Antibody Fv variants against a phosphoenolpyruvate–glycerone phosphotransferase

The target was phosphoenolpyruvate–glycerone phosphotransferase from Chloroflexota: MISLLIVSHCHEIAEGVKELAAQMAQGELRIGAVGGIVDEMGKPILGTDATQILAALEELWTPDGVLILVDLGSAVLSTEMALELLPEEKRAGCLISNAPLVEGAVVAAVEASFGRSLVEVNRAAEEACQFPKVPREEM

The starting Fv, numbered sequentially along its heavy (H:) and light (L:) chains, was: VH: QVQLVQSGAEVKKPGASVKVSCKAFGYWFPVLPTHWVRQAPGQGLEWVGWIIPFSGTTRYAQKFQGRVTMTRDTSISTAYMELSRLRSDDTAVYYCARQKIGAKGALGSWGQGTMVTVSS VL: DIQMTQSPSSVSASVGDRVTIACQASQYVSNYLNWYQQRPGKAPQLLIYKASTLQSGVPSRFSGSGSGTDFTLTINSLQPEDFATYYCQQGYSDPVTFGGGTKLEIK

A model of the two together, with the target as the first chain:
Amino acid sequence: MISLLIVSHCHEIAEGVKELAAQMAQGELRIGAVGGIVDEMGKPILGTDATQILAALEELWTPDGVLILVDLGSAVLSTEMALELLPEEKRAGCLISNAPLVEGAVVAAVEASFGRSLVEVNRAAEEACQFPKVPREEM
Amino acid sequence: QVQLVQSGAEVKKPGASVKVSCKAFGYWFPVLPTHWVRQAPGQGLEWVGWIIPFSGTTRYAQKFQGRVTMTRDTSISTAYMELSRLRSDDTAVYYCARQKIGAKGALGSWGQGTMVTVSS
Amino acid sequence: DIQMTQSPSSVSASVGDRVTIACQASQYVSNYLNWYQQRPGKAPQLLIYKASTLQSGVPSRFSGSGSGTDFTLTINSLQPEDFATYYCQQGYSDPVTFGGGTKLEIK
């Protein structure tokens, strides 16, 4: 079974998305959340931290892989830095998704909990952007 | 609050096929799996399979493999179950059920059931 | 496949009684054990999921317990509307399987 990692610039967003995705999962699924940094005074501020992402990836890693979901494109840079620090065999098992964060995490949690592969789960998650949330009549 | 509305009762001869529909009302249909469960008259519940409408992924009980096909049309929030090469022991009420949020394998919302009668 | 054995197959009880229904899985199912109530001529309704969590709107006189392979549904202070058939069901692995049912009859 793959694991999921939620990465956001905001700690509370990462944890909230993890909680929502966990409630949608169809069983035991490992989901991690990383978000926010601290300033020089120790105060929480917005941002991403490659060291925290690396620690989460090492904890979540399985031979089946880890799908990484991000809130904004700049979190991709921090995640890529963390992946560069992983051993090559583990790095190859990690995939950064282009999915919308919330909808993608929900879809990924469902698909992963049914035993779908890393690539299959990511494809489903990335397609979440194609389904409208609000039904609308065509004029 | 999910409501599932199924198609009407069917009477079929042995060897025919039946296709039962299940239309979902409420939240975004494709996210949660739709299960199919049947109940022969006076008998217990028997799982037929499920479909994840979003991906189209299916899983069938071995007993039905090769005779059942589950499909969906996400544009109208509808799932379908087709059972082919019908025999008299396929006579049952067929239910669709939506998986409960956050509870693997738990069937939270059920359709009203569709009676399928197979008789010669 | 995981076989679900329910006992008893039927029980007669009076309003106000405490009723206990047992369910045993042939293999470990963790807490992925669910209970359903089915009234005559109606679809089943989810009563309890994850072995012990009550579905929204289910009265507190219903309770579930157990984990692994041995599970119990308890109805405290039986009411006339509890007159139904009860099914256990494992959701741990496919194929999803149900117990044979327990018909609860009022004396």

All structures and outcomes described here were computed, and none was measured in an experiment.

The first design carried H:Trp28Ile in CDR-H1, and its predicted grip on the target loosened relative to the start. Isoleucine kept the position hydrophobic but gave up the broad, flat indole. Neither complex was modelled reliably enough to tie the loss to a contact, and the start remained the incumbent.

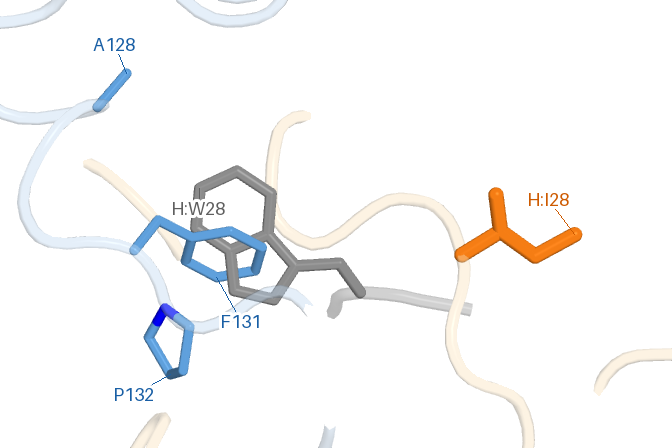
H:Trp28Ile near target Ala128, Phe131 and Pro132, with the old side chain in gray, the new one in orange and target residues in blue. Dashes in these pictures mark polar contacts in a single prediction; the text goes by what most predictions agree on, which may be fewer bonds.

As a result of H:Gln99Asp/Lys104Gly/Gly105Tyr, all in CDR-H3, predicted affinity decreased. The loop gained an acid, lost a base and had a glycine shifted by one position to sit beside a new aromatic ring. With the pose still uncertain, effects of charge and loop shape could not be separated.

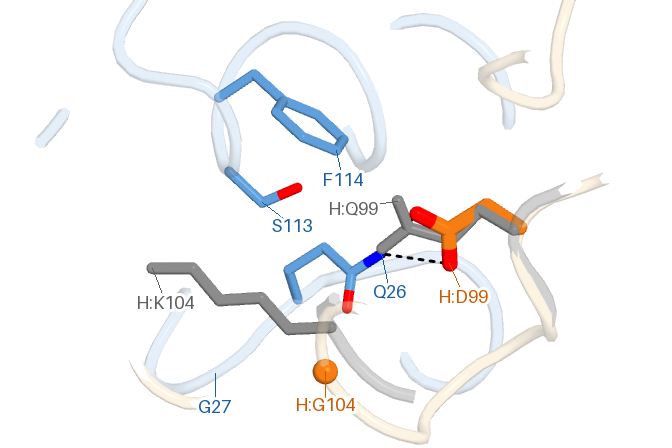
H:Lys104Gly and H:Gln99Asp with target Gln26, Gly27, Ser113 and Phe114.

For the H:Phe54Asn variant, the computed strength of binding shrank. An aromatic ring in CDR-H2 became a small polar amide, but there was no dependable interface from which to explain the cost.

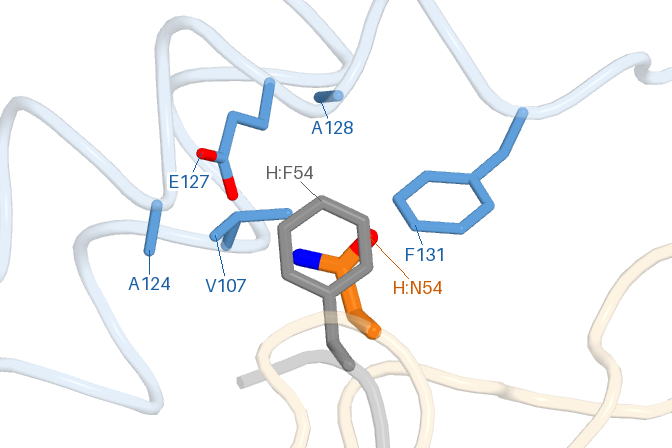
H:Phe54Asn with target Val107, Ala124, Glu127, Ala128 and Phe131.

Computationally, the binder carrying H:Gln99Asp/Lys104Gly/Gly105Leu bound less favorably than the incumbent, and again its placement was uncertain. Both CDR-H3 triples had now lost, whether H:105 was aromatic or aliphatic. Their two shared mutations may have been responsible, but so may the removal of glycine from H:105.

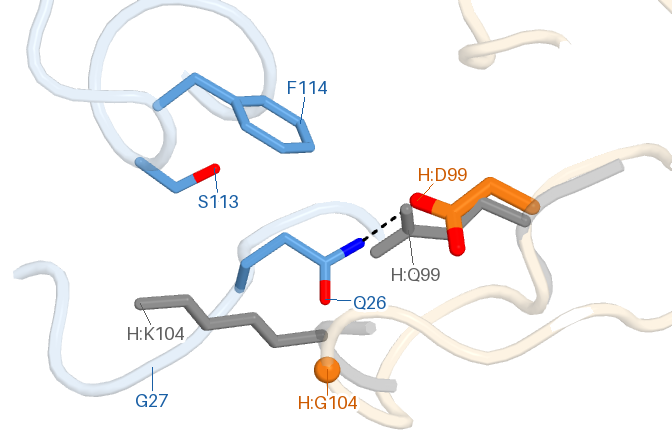
H:Lys104Gly and H:Gln99Asp beside target Gln26, Gly27, Ser113 and Phe114.

H:Val31Leu, in CDR-H1, weakened predicted binding. Leucine is one carbon longer and branches farther from the backbone, which can matter in a snug site, although the modelled poses were too uncertain to establish any crowding.

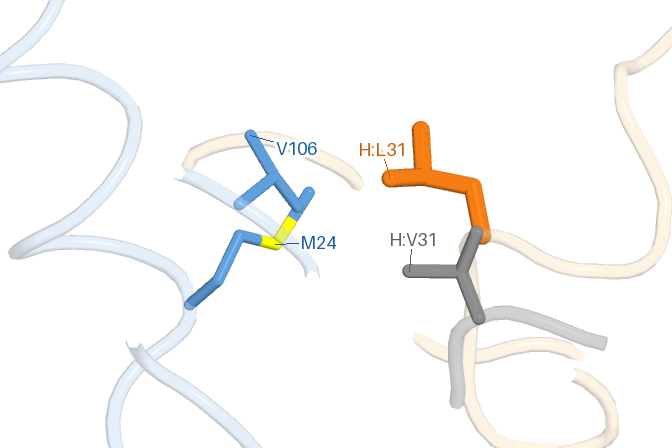
H:Val31Leu with target Met24 and Val106.

The modelled grip of the H:Ser55Ala variant loosened. This CDR-H2 mutation removed only a hydroxyl, so a lost hydrogen bond was a reasonable guess, though neither structure was reliable enough to identify a partner.

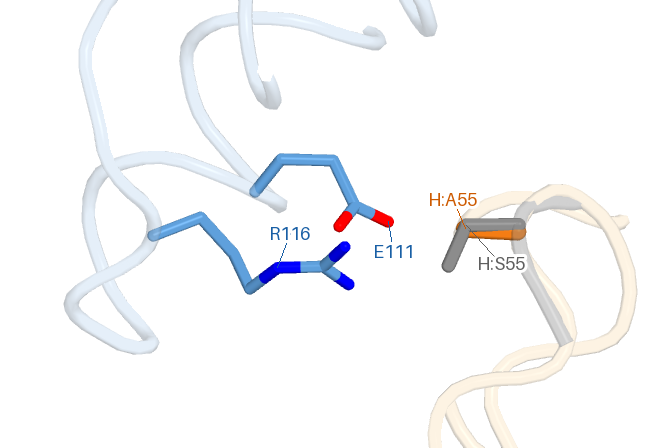
H:Ser55Ala with target Glu111 and Arg116.

With H:Leu32Phe, predicted affinity held about level. This CDR-H1 position apparently accepted a larger hydrophobic side chain without profiting from it. The pose stayed unresolved, and the start was kept.

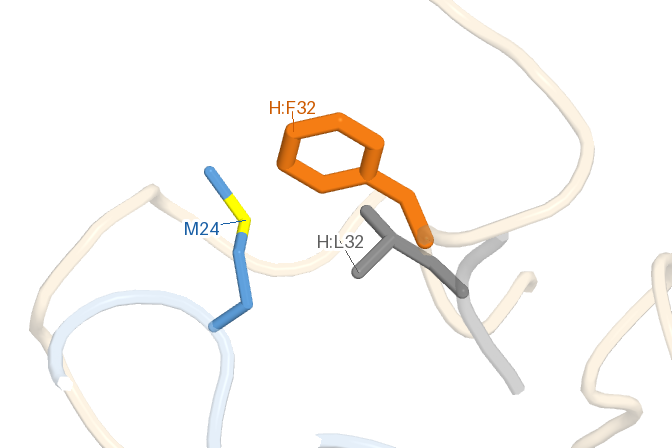
H:Leu32Phe with target Met24.

For the H:Ala103Gly variant, the predicted strength of binding grew, and it became the incumbent. The Fv now took up a well-defined position on the target, yet H:Gly103 itself made no consistent contact with it. The benefit was presumably indirect: glycine permits backbone angles that alanine disfavors, and losing the methyl group may have let CDR-H3 settle into a more suitable shape.

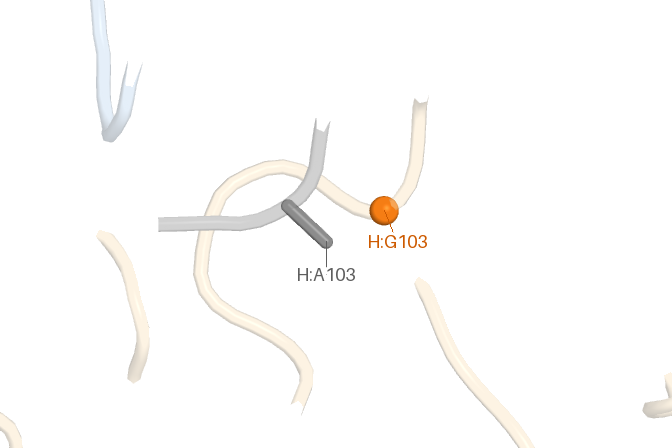
H:Ala103Gly, with no target residue near enough to be drawn.

Computationally, the binder that added H:Pro33Trp bound far less favorably than this incumbent. The CDR-H1 proline had rested against target Val110 and Phe114, one helical turn apart, whereas the tryptophan variant could no longer be placed with confidence. A compact ring probably suited this hydrophobic spot better than a bulky indole.

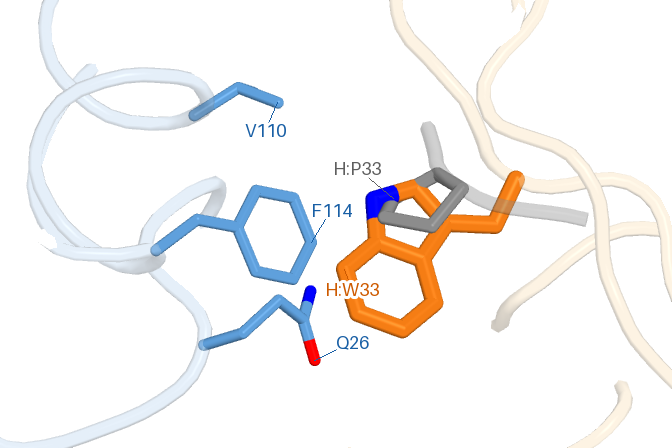
H:Pro33Trp with target Gln26, Val110 and Phe114.

H:Pro33Tyr greatly weakened predicted binding. Once more, the packing against target Val110 and Phe114 gave way to an undefined pose. Two aromatic replacements with the same outcome suggested limited room, though both also removed proline's restraint on the backbone. H:Pro33 stayed.

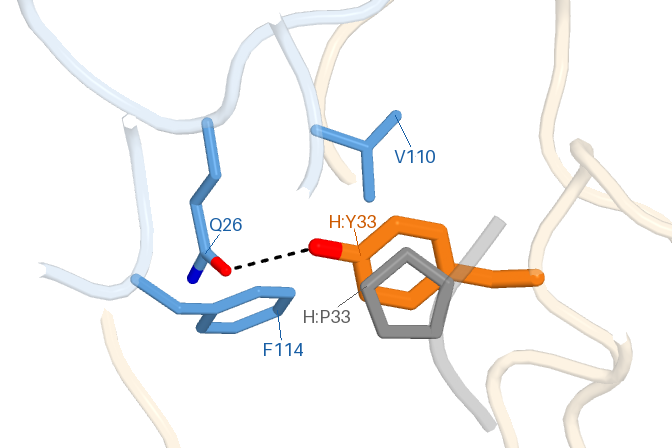
H:Pro33Tyr with target Gln26, Val110 and Phe114.

The predicted grip of the H:Phe54Gly/Gln99Asn/Ile101Val variant tightened, and all three mutations were carried forward alongside H:Ala103Gly. H:Phe54 had lain against target Val107, Glu127, Ala128 and Phe131, while the glycine only grazed Phe131. However, H:Trp28 picked up packing against target Glu103, Val107 and Lys133, so another aromatic ring took over part of that surface.

In CDR-H3, H:Gln99 had merely brushed target Met24, Gln26 and Phe114. The shorter asparagine packed against Gln26 and hydrogen-bonded to it, and H:Val101 met target Gln23 as well as the Met24 that isoleucine had touched. Meanwhile, H:Ile52 lost its packing with target Val110, and L:Tyr92 with target Glu28. No single mutation could be credited. Given the earlier loss with H:Phe54Asn, the glycine might even have been a cost that the other two repaid.

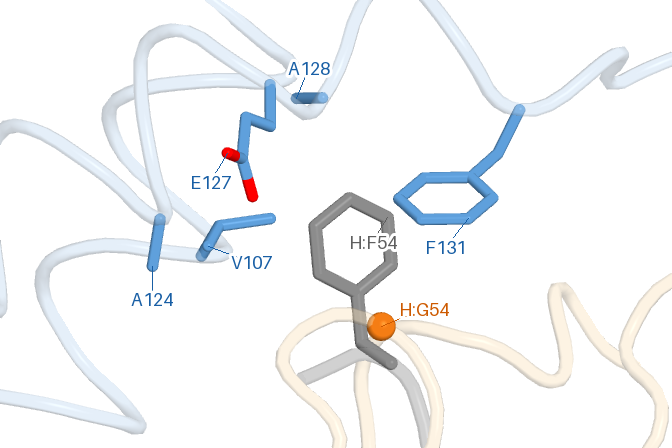
H:Phe54Gly with target Val107, Ala124, Glu127, Ala128 and Phe131.

As a result of H:Trp50Phe, in CDR-H2, predicted affinity increased, and this design took over as the incumbent. Both rings packed against target Phe114, so the visible differences lay elsewhere. H:Thr57 gained a hydrogen bond to target Glu111, and H:Arg59 gained one to the backbone of target Phe114, while L:Tyr32 stopped packing against target Gly27 and Glu28. The smaller ring may have let CDR-H2 sit closer to the helix, bringing its polar groups within reach while keeping the aromatic contact.

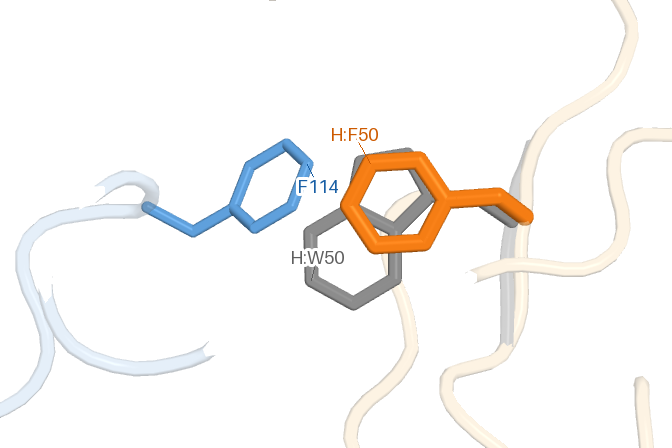
H:Trp50Phe with target Phe114.

For the H:Trp28Ser variant, the computed strength of binding shrank sharply. The indole had spanned target Glu103 and Val107 on the helix and Phe131 and Lys133 in a loop, and serine held no lasting contact at all. Packing was also lost between H:Val31 and target Met24, H:Ile52 and target Glu111, and framework H:Thr74 and target Phe131. New contacts from L:Tyr32 to target Gly27 and Glu28, and from L:Asp94 to target Phe114, did not compensate. Taken with the isoleucine result, this suggested that the site needed the breadth of a large ring as well as hydrophobicity.

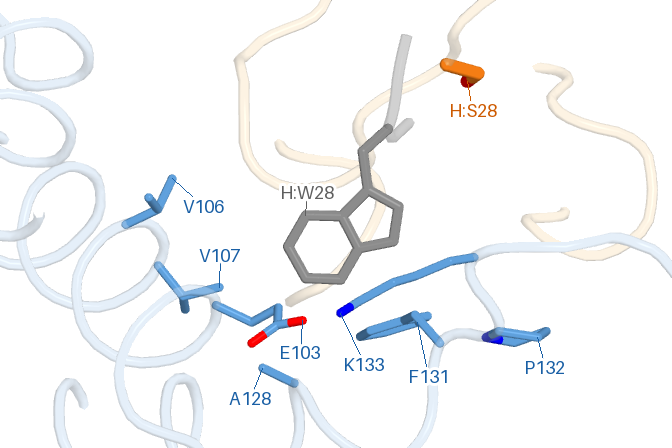
H:Trp28Ser with target Glu103, Val106, Val107, Ala128, Phe131, Pro132 and Lys133.

Computationally, the binder carrying H:Asn99Asp compared unfavorably with the incumbent. The hydrogen bond and packing with target Gln26 dwindled to a glancing touch. H:Val101 also lost target Gln23, and L:Tyr32 lost a hydrogen bond to target Glu28 while gaining packing against Gly27. Aspartate has nearly the shape of asparagine, so the likely cause was the missing amide donor or the added negative charge. Aspartate here may also have burdened the two early CDR-H3 triples, although those designs did not isolate it.

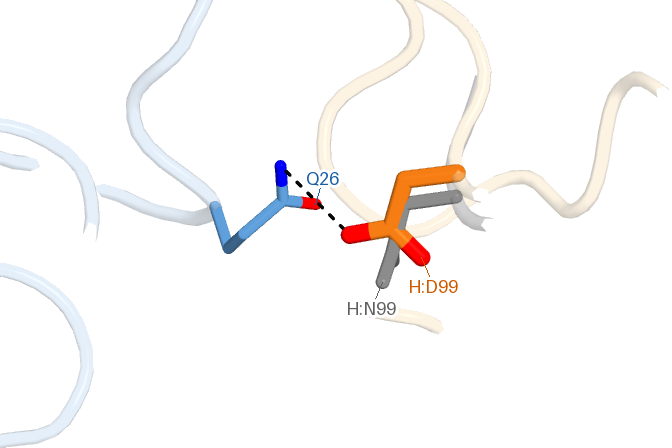
H:Asn99Asp with target Gln26.

The best design overall combined H:Trp50Phe/Phe54Gly/Gln99Asn/Ile101Val/Ala103Gly with an unchanged light chain. It was predicted to bind far better than the start, through a confidently modelled interface, and its sequence was: VH: QVQLVQSGAEVKKPGASVKVSCKAFGYWFPVLPTHWVRQAPGQGLEWVGFIIPGSGTTRYAQKFQGRVTMTRDTSISTAYMELSRLRSDDTAVYYCARNKVGGKGALGSWGQGTMVTVSS VL: DIQMTQSPSSVSASVGDRVTIACQASQYVSNYLNWYQQRPGKAPQLLIYKASTLQSGVPSRFSGSGSGTDFTLTINSLQPEDFATYYCQQGYSDPVTFGGGTKLEIK

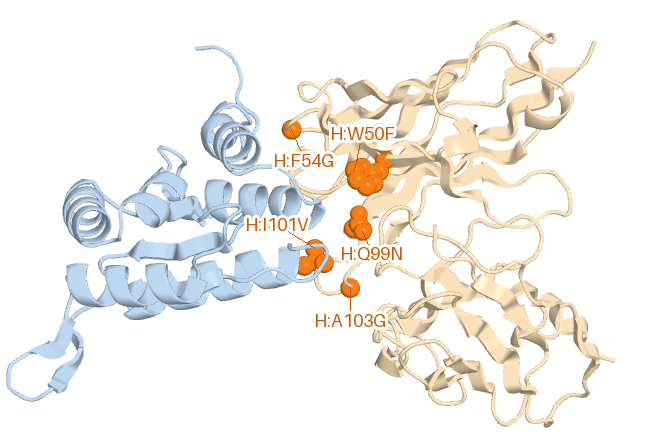
The final complex, with the target in pale blue, the binder in pale orange and side chains that differ from the start as orange spheres.

Against this target, the predictions favored a binder that covered the hydrophobic helix face from Val106 to Phe114, together with target Met24 and Phe131. That called for a broad aromatic at H:28, a compact proline at H:33 and phenylalanine in preference to tryptophan at H:50. Valine was preferred to leucine at H:31, against target Met24, Val106 and Val107, while H:32 tolerated either leucine or phenylalanine.

Around that core, the favored design placed hydrogen-bonding groups. H:Ser55 and H:Thr57 engaged target Glu111, H:Thr57 also reached target Arg116, and H:Arg59 held the backbone of target Phe114. The neutral amide of H:Asn99 met target Gln26, and L:Tyr32 met target Glu28. With glycine at H:103, CDR-H3 bonded to the target's backbone at Gln23 through H:Gly102, and at Ala22 and Gly27 through H:Lys104. The predictions most strongly disfavored serine at H:28 and bulky aromatics at H:33, and also argued against aspartate at H:99, asparagine at H:54 and removal of the hydroxyl at H:55.